Scientist: The target is an ArsR family transcriptional regulator from Caldiarchaeum subterraneum, possibly just one domain of it. Its sequence is: MMRGTEKKIYQFHAEFCKTFSHPIRLAIIDLLRNGEKNVAELQKELGIRQTTISQHLAVLRRIGAVIARNEGRVVYYKLADERIIKAYDMLDKVIKDIRTKEAKILAK

The starting design is an 89-residue minibinder: SSKKDKMLDYMQLLIDHSDDEDFMFIFIVFLFFQLRRYASEEQREDLEEILKKAEENPREGMKMMRDFIANNFEDLPDDFYEDFGFFNQ

In silico complex, binder last:
Amino acid sequence: MMRGTEKKIYQFHAEFCKTFSHPIRLAIIDLLRNGEKNVAELQKELGIRQTTISQHLAVLRRIGAVIARNEGRVVYYKLADERIIKAYDMLDKVIKDIRTKEAKILAK
Amino acid sequence: SSKKDKMLDYMQLLIDHSDDEDFMFIFIVFLFFQLRRYASEEQREDLEEILKKAEENPREGMKMMRDFIANNFEDLPDDFYEDFGFFNQ
């Protein structure tokens, strides 16, 4: 039956978004659109601990969204590839659609 | 592995039953960039072909990616699958 299948697909979509749509990581991507930043510069904008930012940058680097270059003791990060940036932009719309559907399911 | 099987089953569910082609494309893009870390040069060329097809037709790109993962990548680490939400529970 399509209803049971649709719920299963929706549940998988929600799990995907929990993994890939962390608010801090989305904020980091937005800050990097205008050029490279180091962790201290990101901290200035985000107001959270540098160790937390570094953990999220490690995830973004692992999935290929950012690349790092060393300049002395300082590491700078920039957005790596237009194709993954496009996917992140599309993901914001998909997250909104998923949350709307989740609210409707829970209201029933 | 059971996590690989869960991912392949989910991809098949999307292929067969979902109309959300934007989500299919997004999923393929994230897979593309993560799989490249483990891919040979020849496999990277295959991944580029899959991404090119996905831009044109996400459902067909998903079929190609599902088959590609099924026939390759036997030893991907657990955190690869867990990043996509596939756990053993």
């Amino acid at each position: 039956m399509m209803r049971g299948t649709e719920k299963k697909i929706y549940q998988f979509h929600a799990e995907f978004c929990k993994t890939f749509s962390h608010p801090i990581r989305l904020a980091i991507i937005d800050l990097l659109r205008n050029g490279e930043k180091n962790v201290a510069e990101l901290q200035k904008e985000l107001g959270i601990r540098q160790t937390t930012i570094s953990q999220h940058l490690a995830v973004l680097r692992r999935i290929g969204a950012v690349i790092a270059r060393n300049e002395g003791r300082v590491v700078y990060y920039k957005l790596a590839d237009e194709r993954i940036i496009k996917a992140y932009d599309m993901l914001d719309k998909v997250i909104k659609d998923i949350r709307t559907k989740e609210a409707k399911i829970l209201a029933k | 592995s059971s996590k690989k099987d869960k991912m392949l089953d989910y991809m098949q569910l999307l292929i067969d039953h979902s109309d959300d082609e934007d989500f299919m494309f997004i999923f393929i893009v994230f897979l593309f960039f993560q799989l490249r870390r483990y891919a040979s040069e020849e496999q990277r060329e295959d991944l580029e072909e899959i991404l090119k097809k996905a831009e044109e037709n996400p459902r067909e790109g998903m079929k190609m990616m599902r088959d590609f993962i099924a026939n390759n990548f036997e030893d991907l680490p657990d955190d690869f699958y867990e990043d996509f939400g596939f756990f053993n529970q």

Where does it sit?

Colleague: On a mostly helical site. The target offers a hydrophobic patch, including Phe16, Phe20, Ile84 and Leu91, bordered by charged Arg62, Asp81 and Arg83. The binder's second helix supplies most of the contacts. All structures and outcomes here are computed predictions, and none is a laboratory measurement.

Scientist: With the start as our working design, what do D22L, F23S and F33V do?

Colleague: All lie in helix 2. Asp22 touches the target's Met90, Phe23 its His13, Phe16 and Val94, and Phe33 its Asp81, Arg83 and Ile84. This design scores far below the start. No reliable complex emerges, perhaps because two interface rings are gone, though the effects cannot be separated.

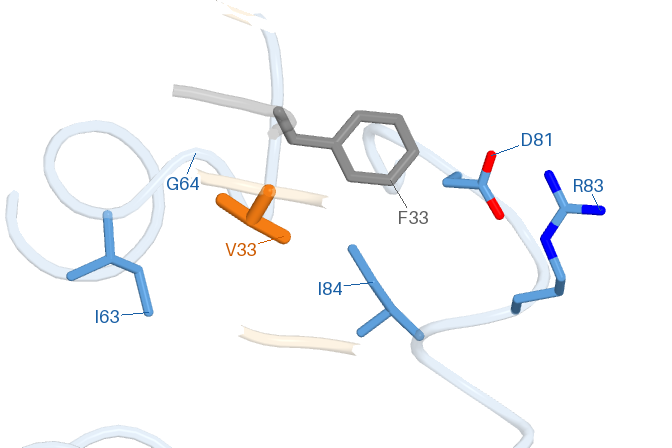
F33V near target Asp81, Arg83 and Ile84, with the old side chain gray, the new one orange and target residues blue. In every panel, a dashed line is a polar contact in that particular model; some don't hold up in repeat predictions, and the text doesn't count them.

Scientist: What about F27Y, F30L and D83Q?

Colleague: Binder Phe27 rests on target Phe16, and Phe30 among the target's Phe16, Phe20, Ile84, Tyr88 and Leu91. Asp83, in helix 5, makes a backbone hydrogen bond to target Thr19 and a salt bridge with Arg62. The combination is computed to be strongly unfavorable. Its placement is uncertain, and reduced central packing or the missing charge could be responsible.

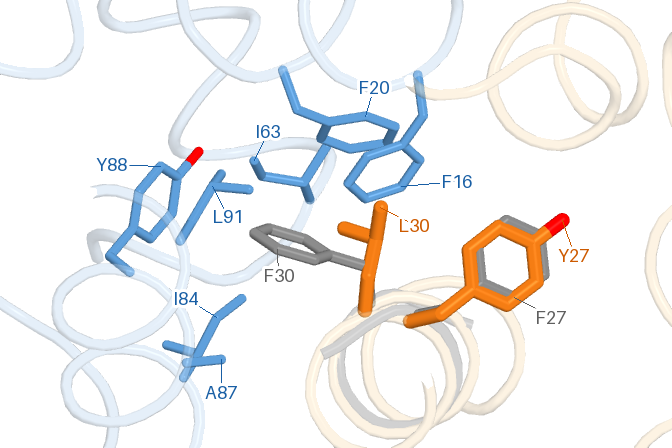
F30L and F27Y laid onto the earlier pose, near target Phe16, Phe20 and Leu91.

Scientist: And F25Y, R37Q and L51M?

Colleague: The original residues touch the target's Met90, Arg62 and Arg83, respectively. The design scores about level with the start, which we keep. Tyr25 reaches target Lys86 as well as Met90, Gln37 hydrogen bonds to the backbone of target Arg62, and Met51 only grazes Arg83. Binder Ile26 loses target Val94, so gains and losses may cancel.

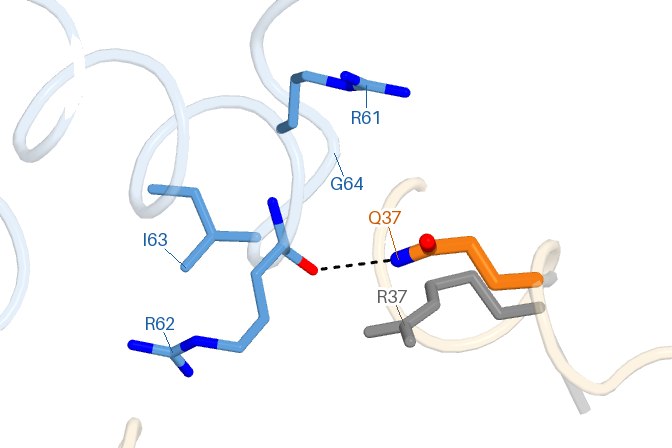
R37Q beside target Arg61, Arg62, Ile63 and Gly64.

Scientist: What does F30M do alone?

Colleague: It replaces the ring lodged in the target's hydrophobic patch, and the design is predicted to bind more weakly. Met30 still meets target Phe16, Phe20, Ile84 and Tyr88, but misses Leu91. A slender, flexible chain probably fills this aromatic hollow less well than a broad ring.

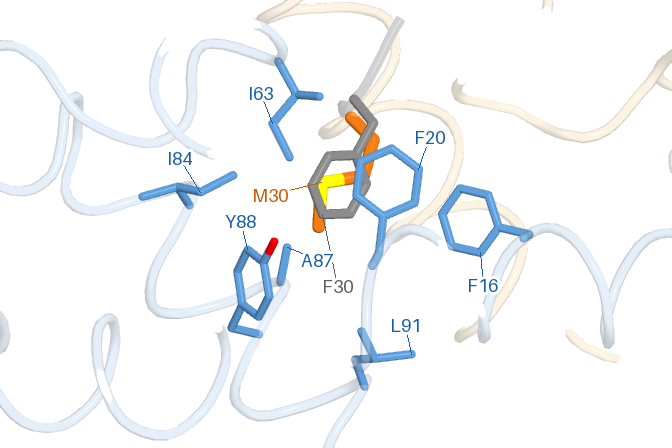
F30M among target Phe16, Phe20, Ile84, Tyr88 and Leu91.

Scientist: How about V29L, next door?

Colleague: Binder Val29 lies against target Ile84 and Ala87. The substitution is computed to be unfavorable. Leucine keeps only Ala87, although binder Arg36 gains a salt bridge with target Asp81. The longer side chain may fit less neatly in these surroundings.

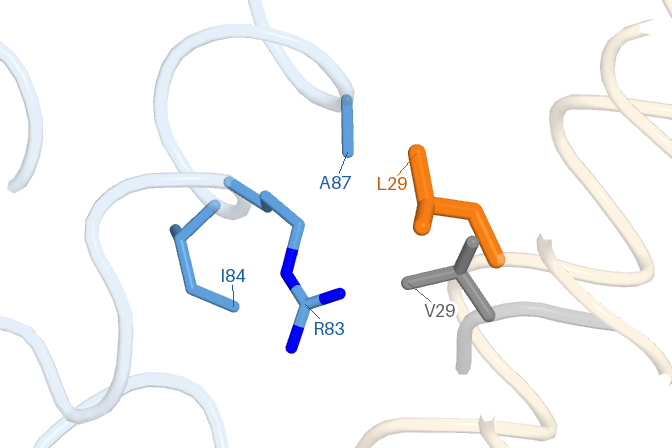
V29L near target Arg83, Ile84 and Ala87.

Scientist: What happens with F23M, L51F and D83N?

Colleague: Phe23 contacts the target's His13, Phe16 and Val94, Leu51 its Arg83, and Asp83 its Thr19 and Arg62. The result scores below the working design. Met23 and Phe51 keep those partners, and Met23 adds target Cys17, but Asn83 loses both the hydrogen bond and the salt bridge. That loss is a plausible cause, though it is not isolated.

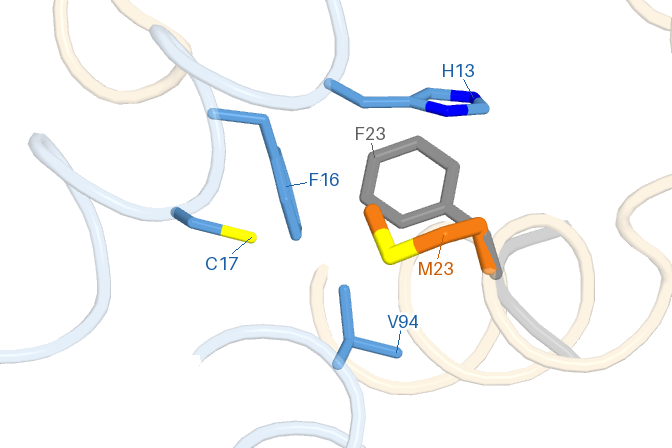
F23M with target His13, Phe16, Cys17 and Val94.

Scientist: And Y10Q, F27Y and F84L?

Colleague: Tyr10, in helix 1, leans on target Phe12 and His13. Binder Phe27 and Phe84 share target Phe16, with Phe84 also reaching Phe20. Weaker binding is predicted. Tyr27 holds its contact, but Gln10 loses His13, Leu84 loses Phe16, and binder Asp83 no longer bonds to target Thr19. The smaller side chains may cover the target's rings less fully.

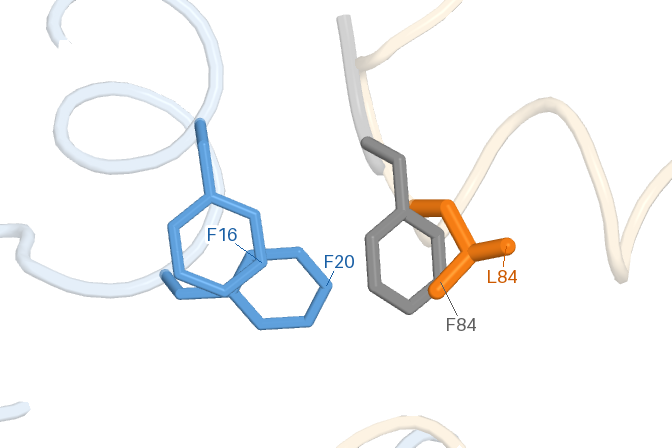
F84L beside target Phe16 and Phe20.

Scientist: What does adding a hydroxyl through F23Y do?

Colleague: Binder Phe23 sits against target His13, Phe16 and Val94. Tyrosine there scores below phenylalanine. Its partners are unchanged, so the contacts don't explain this. One possibility is the cost of partly burying a polar group.

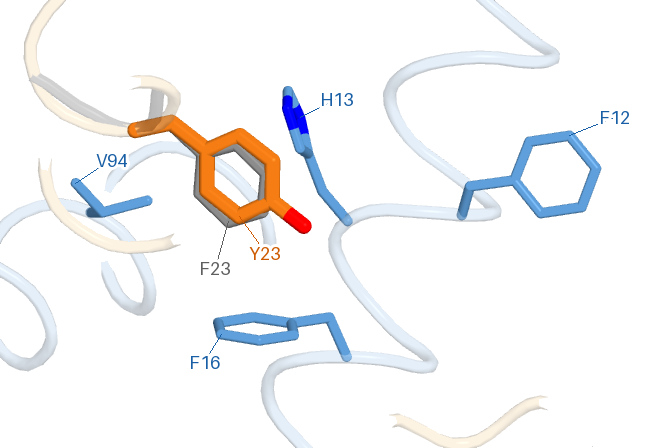
F23Y near target Phe12, His13, Phe16 and Val94.

Scientist: How do L13M, F33R and G85R fare?

Colleague: Leu13 touches target Phe12, Phe33 covers the target's Asp81, Arg83 and Ile84, and loop residue Gly85 skims its Glu15 and Thr19. Together the substitutions are computed to be highly unfavorable. There is no dependable bound arrangement to inspect, but replacing a ring with positive charge near target Arg83 might contribute.

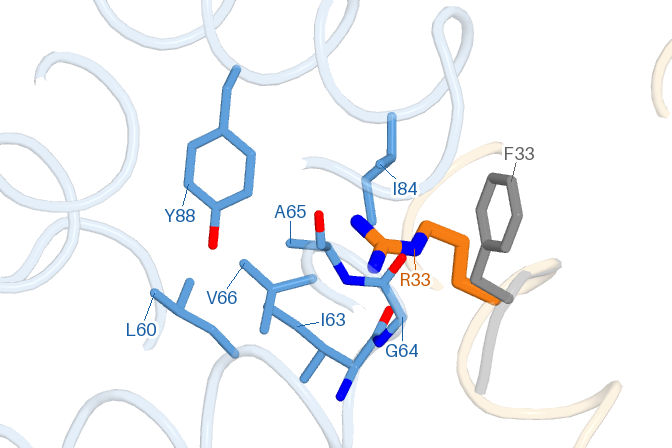
F33R laid onto the earlier pose, near target Ile63, Gly64, Ile84 and Tyr88.

Scientist: And F32D by itself?

Colleague: Binder Phe32, in helix 2, lies against target Arg83. The design scores far below the working design, and its position on the target is unresolved. Aspartate could in principle pair with arginine, but a ring lying along that long side chain seems to matter more here.

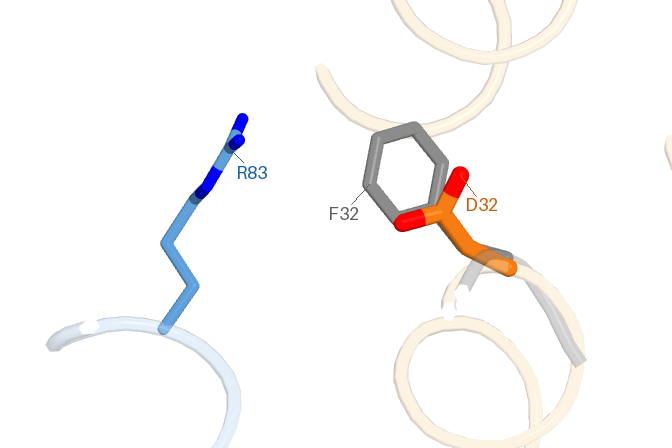
F32D laid onto the earlier pose, beside target Arg83.

Scientist: What about D79E?

Colleague: Asp79, in binder helix 5, has no consistent target partner. Predicted binding is essentially unchanged, so the substitution is not kept. The longer glutamate reaches target Arg62 and forms a salt bridge, which may add little because binder Asp83 already pairs with that arginine.

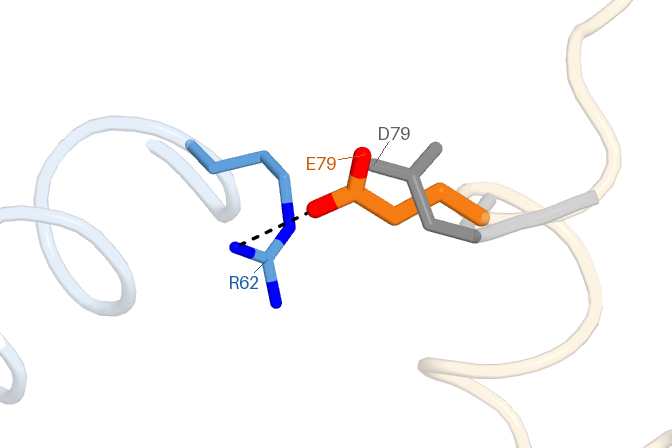
D79E beside target Arg62.

Scientist: What comes of D22P, V29L and Q34A?

Colleague: Along helix 2, Asp22 touches the target's Met90, Val29 its Ile84 and Ala87, and Gln34 its Ile63. This design is predicted to bind more tightly and becomes the working design, with all three carried forward. Pro22 brushes target Val94, Leu29 keeps Ala87, and Ala34 keeps Ile63. Binder Arg36 now pairs with target Asp81 and binder Asp79 meets target Arg62, while Phe30 loses target Ile84. Since V29L alone is unfavorable, the gain probably comes from the other substitutions or from the combination.

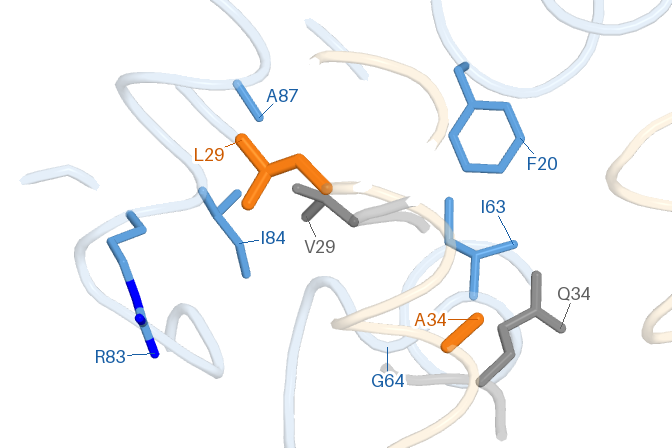
V29L and Q34A near target Ile63, Ile84 and Ala87.

Scientist: From there, what does E48Y do?

Colleague: Glu48, in binder helix 3, forms a salt bridge with target Arg83. Much weaker binding is predicted. Tyrosine hardly reaches that arginine, binder Phe32 loses it too, and binder Arg36 no longer rests against target Asp81. The charge pair may hold Arg83 in place for neighboring contacts.

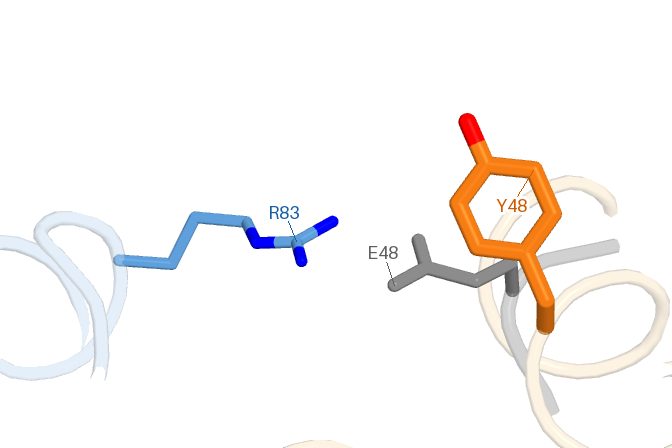
E48Y beside target Arg83.

Scientist: And R36N, L51D and F84M?

Colleague: Arg36 pairs with target Asp81 while lying near the like-charged Arg83, which binder Leu51 grazes. Phe84 covers target Phe16 and Phe20. The set scores far below the working design, with no trustworthy model of the complex. Losing a salt bridge and a ring at once could account for that.

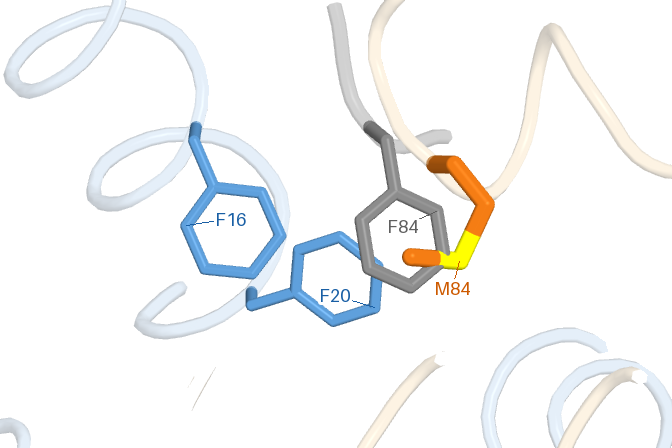
F84M with target Phe16 and Phe20.

Scientist: What about P22D, F23I and R37K?

Colleague: Pro22 lightly touches the target's Val94, and Phe23 now meets its His13, Phe16 and Ile98. Arg37 bonds to the backbone of target Arg61 and Arg62 and rests on Arg62 and Gly64. These changes are computed to be very unfavorable. Asp22 skims target Met90, Ile23 misses Ile98, and Lys37 keeps the hydrogen bonds without the packing. Binder Phe30 and Phe84 also lose target Leu91 and Phe16, respectively, suggesting a broader loosening.

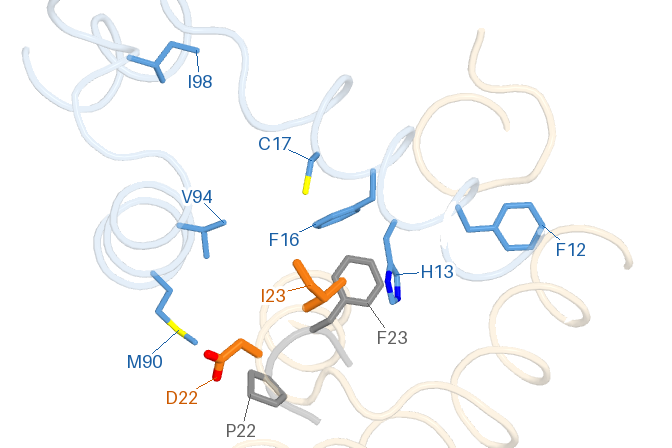
F23I and P22D near target His13, Phe16, Met90 and Ile98.

Scientist: What is the effect of H17M, I26V and F84E?

Colleague: His17, in binder helix 1, touches target Thr5. Binder Ile26 nestles among target Phe16, Met90, Leu91 and Val94, and Phe84 lies against target Phe16 and Phe20. The design scores far below the working design. Its placement is too uncertain to assign new contacts. Putting an acid against two aromatic rings while shortening Ile26 may disrupt the hydrophobic center, though no single substitution can be blamed.

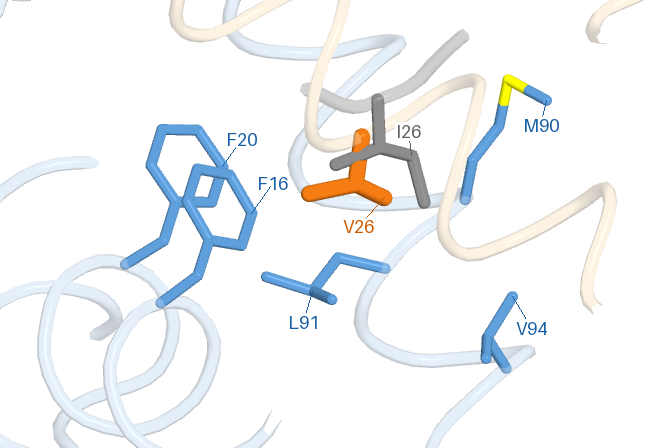
I26V among target Phe16, Phe20, Met90, Leu91 and Val94.

Scientist: How do F33L, A34R and L51M compare?

Colleague: Phe33 contacts the target's Asp81, Arg83 and Ile84, Ala34 its Ile63, and Leu51, faintly, its Arg83. The result scores below the working design. Leu33 trades Arg83 for target Gly64, while Met51 settles against Arg83. Arg34 bonds to the backbone of target Arg62 but brings like charges together, and binder Phe30 loses target Ala87 and Leu91. Repulsion or poorer central packing may outweigh the new contacts.

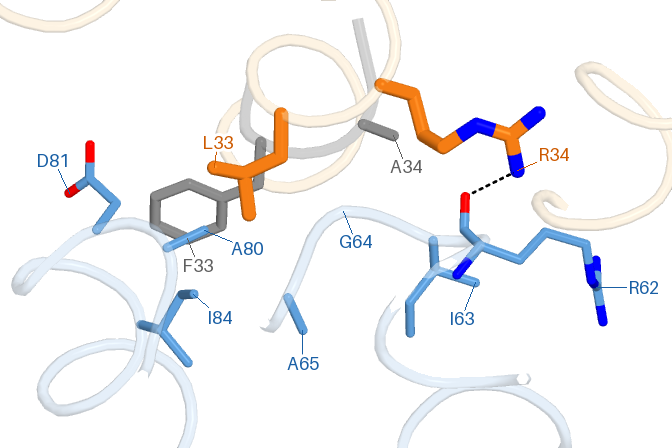
F33L and A34R near target Arg62, Ile63, Asp81 and Ile84.

Scientist: What if A34Q alone restores the glutamine?

Colleague: Binder Ala34 sits on target Ile63. The reversal is predicted to bind much more weakly. Glutamine still touches Ile63, but binder Asp79 and Asp83 lose their packing against target Arg62 and Ile63, respectively. This isolates a benefit of alanine in this background, perhaps from letting helix 5 settle closer. Size may not be the whole story, since the design containing Arg34 suffers less.

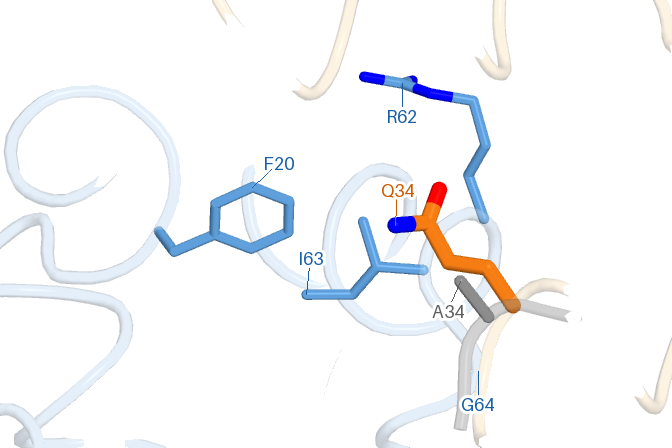
A34Q near target Phe20, Arg62, Ile63 and Gly64.

Scientist: And F87H?

Colleague: Phe87, in the loop near the binder's end, makes only glancing contact with target Glu15. The substitution is computed to be favorable and is kept. Histidine's contact is just as faint, so the interface offers no clear explanation. A more polar ring may simply suit this spot beside an acidic residue.

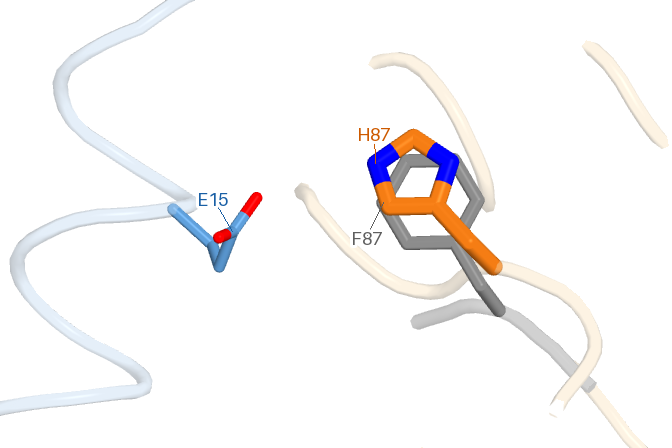
F87H beside target Glu15.

Scientist: Which design is best overall?

Colleague: That one, carrying D22P, V29L, Q34A and F87H. It scores far above the start, and its interface is predicted with confidence. Its sequence is: SSKKDKMLDYMQLLIDHSDDEPFMFIFILFLFFALRRYASEEQREDLEEILKKAEENPREGMKMMRDFIANNFEDLPDDFYEDFGFHNQ

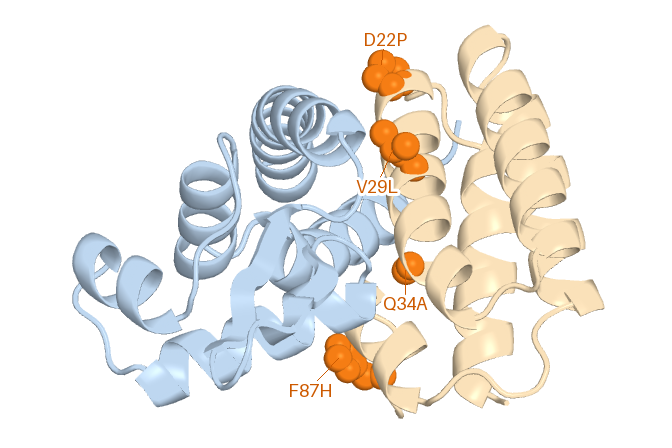
The whole final complex, with the target pale blue, the binder pale orange and side chains that differ from the start as orange spheres.

Scientist: So what does this target want from a binder?

Colleague: The predictions favor a hydrophobic face of binder Phe23, Ile26, Phe27, Phe30 and Phe84 around target Phe16. Single substitutions support phenylalanine over tyrosine at 23 and over methionine at 30. Evidence for the others comes from contacts and combined changes.

Around target Asp81 and Arg83, they favor a ring at binder position 32 and an acid at 48, accompanied by Phe33 and Arg36. Near target Arg62 and Ile63, they favor alanine at 34, whose backbone hydrogen bonds to that of Ile63 in the final model, while binder Arg37, Asp79 and Asp83 engage Arg62. Histidine is preferred to phenylalanine at 87, whereas Pro22 and Leu29 are supported only as part of a combination.

The predictions argue against shrinking the interface rings, replacing them with charges, removing the acid at 48 or returning glutamine to 34.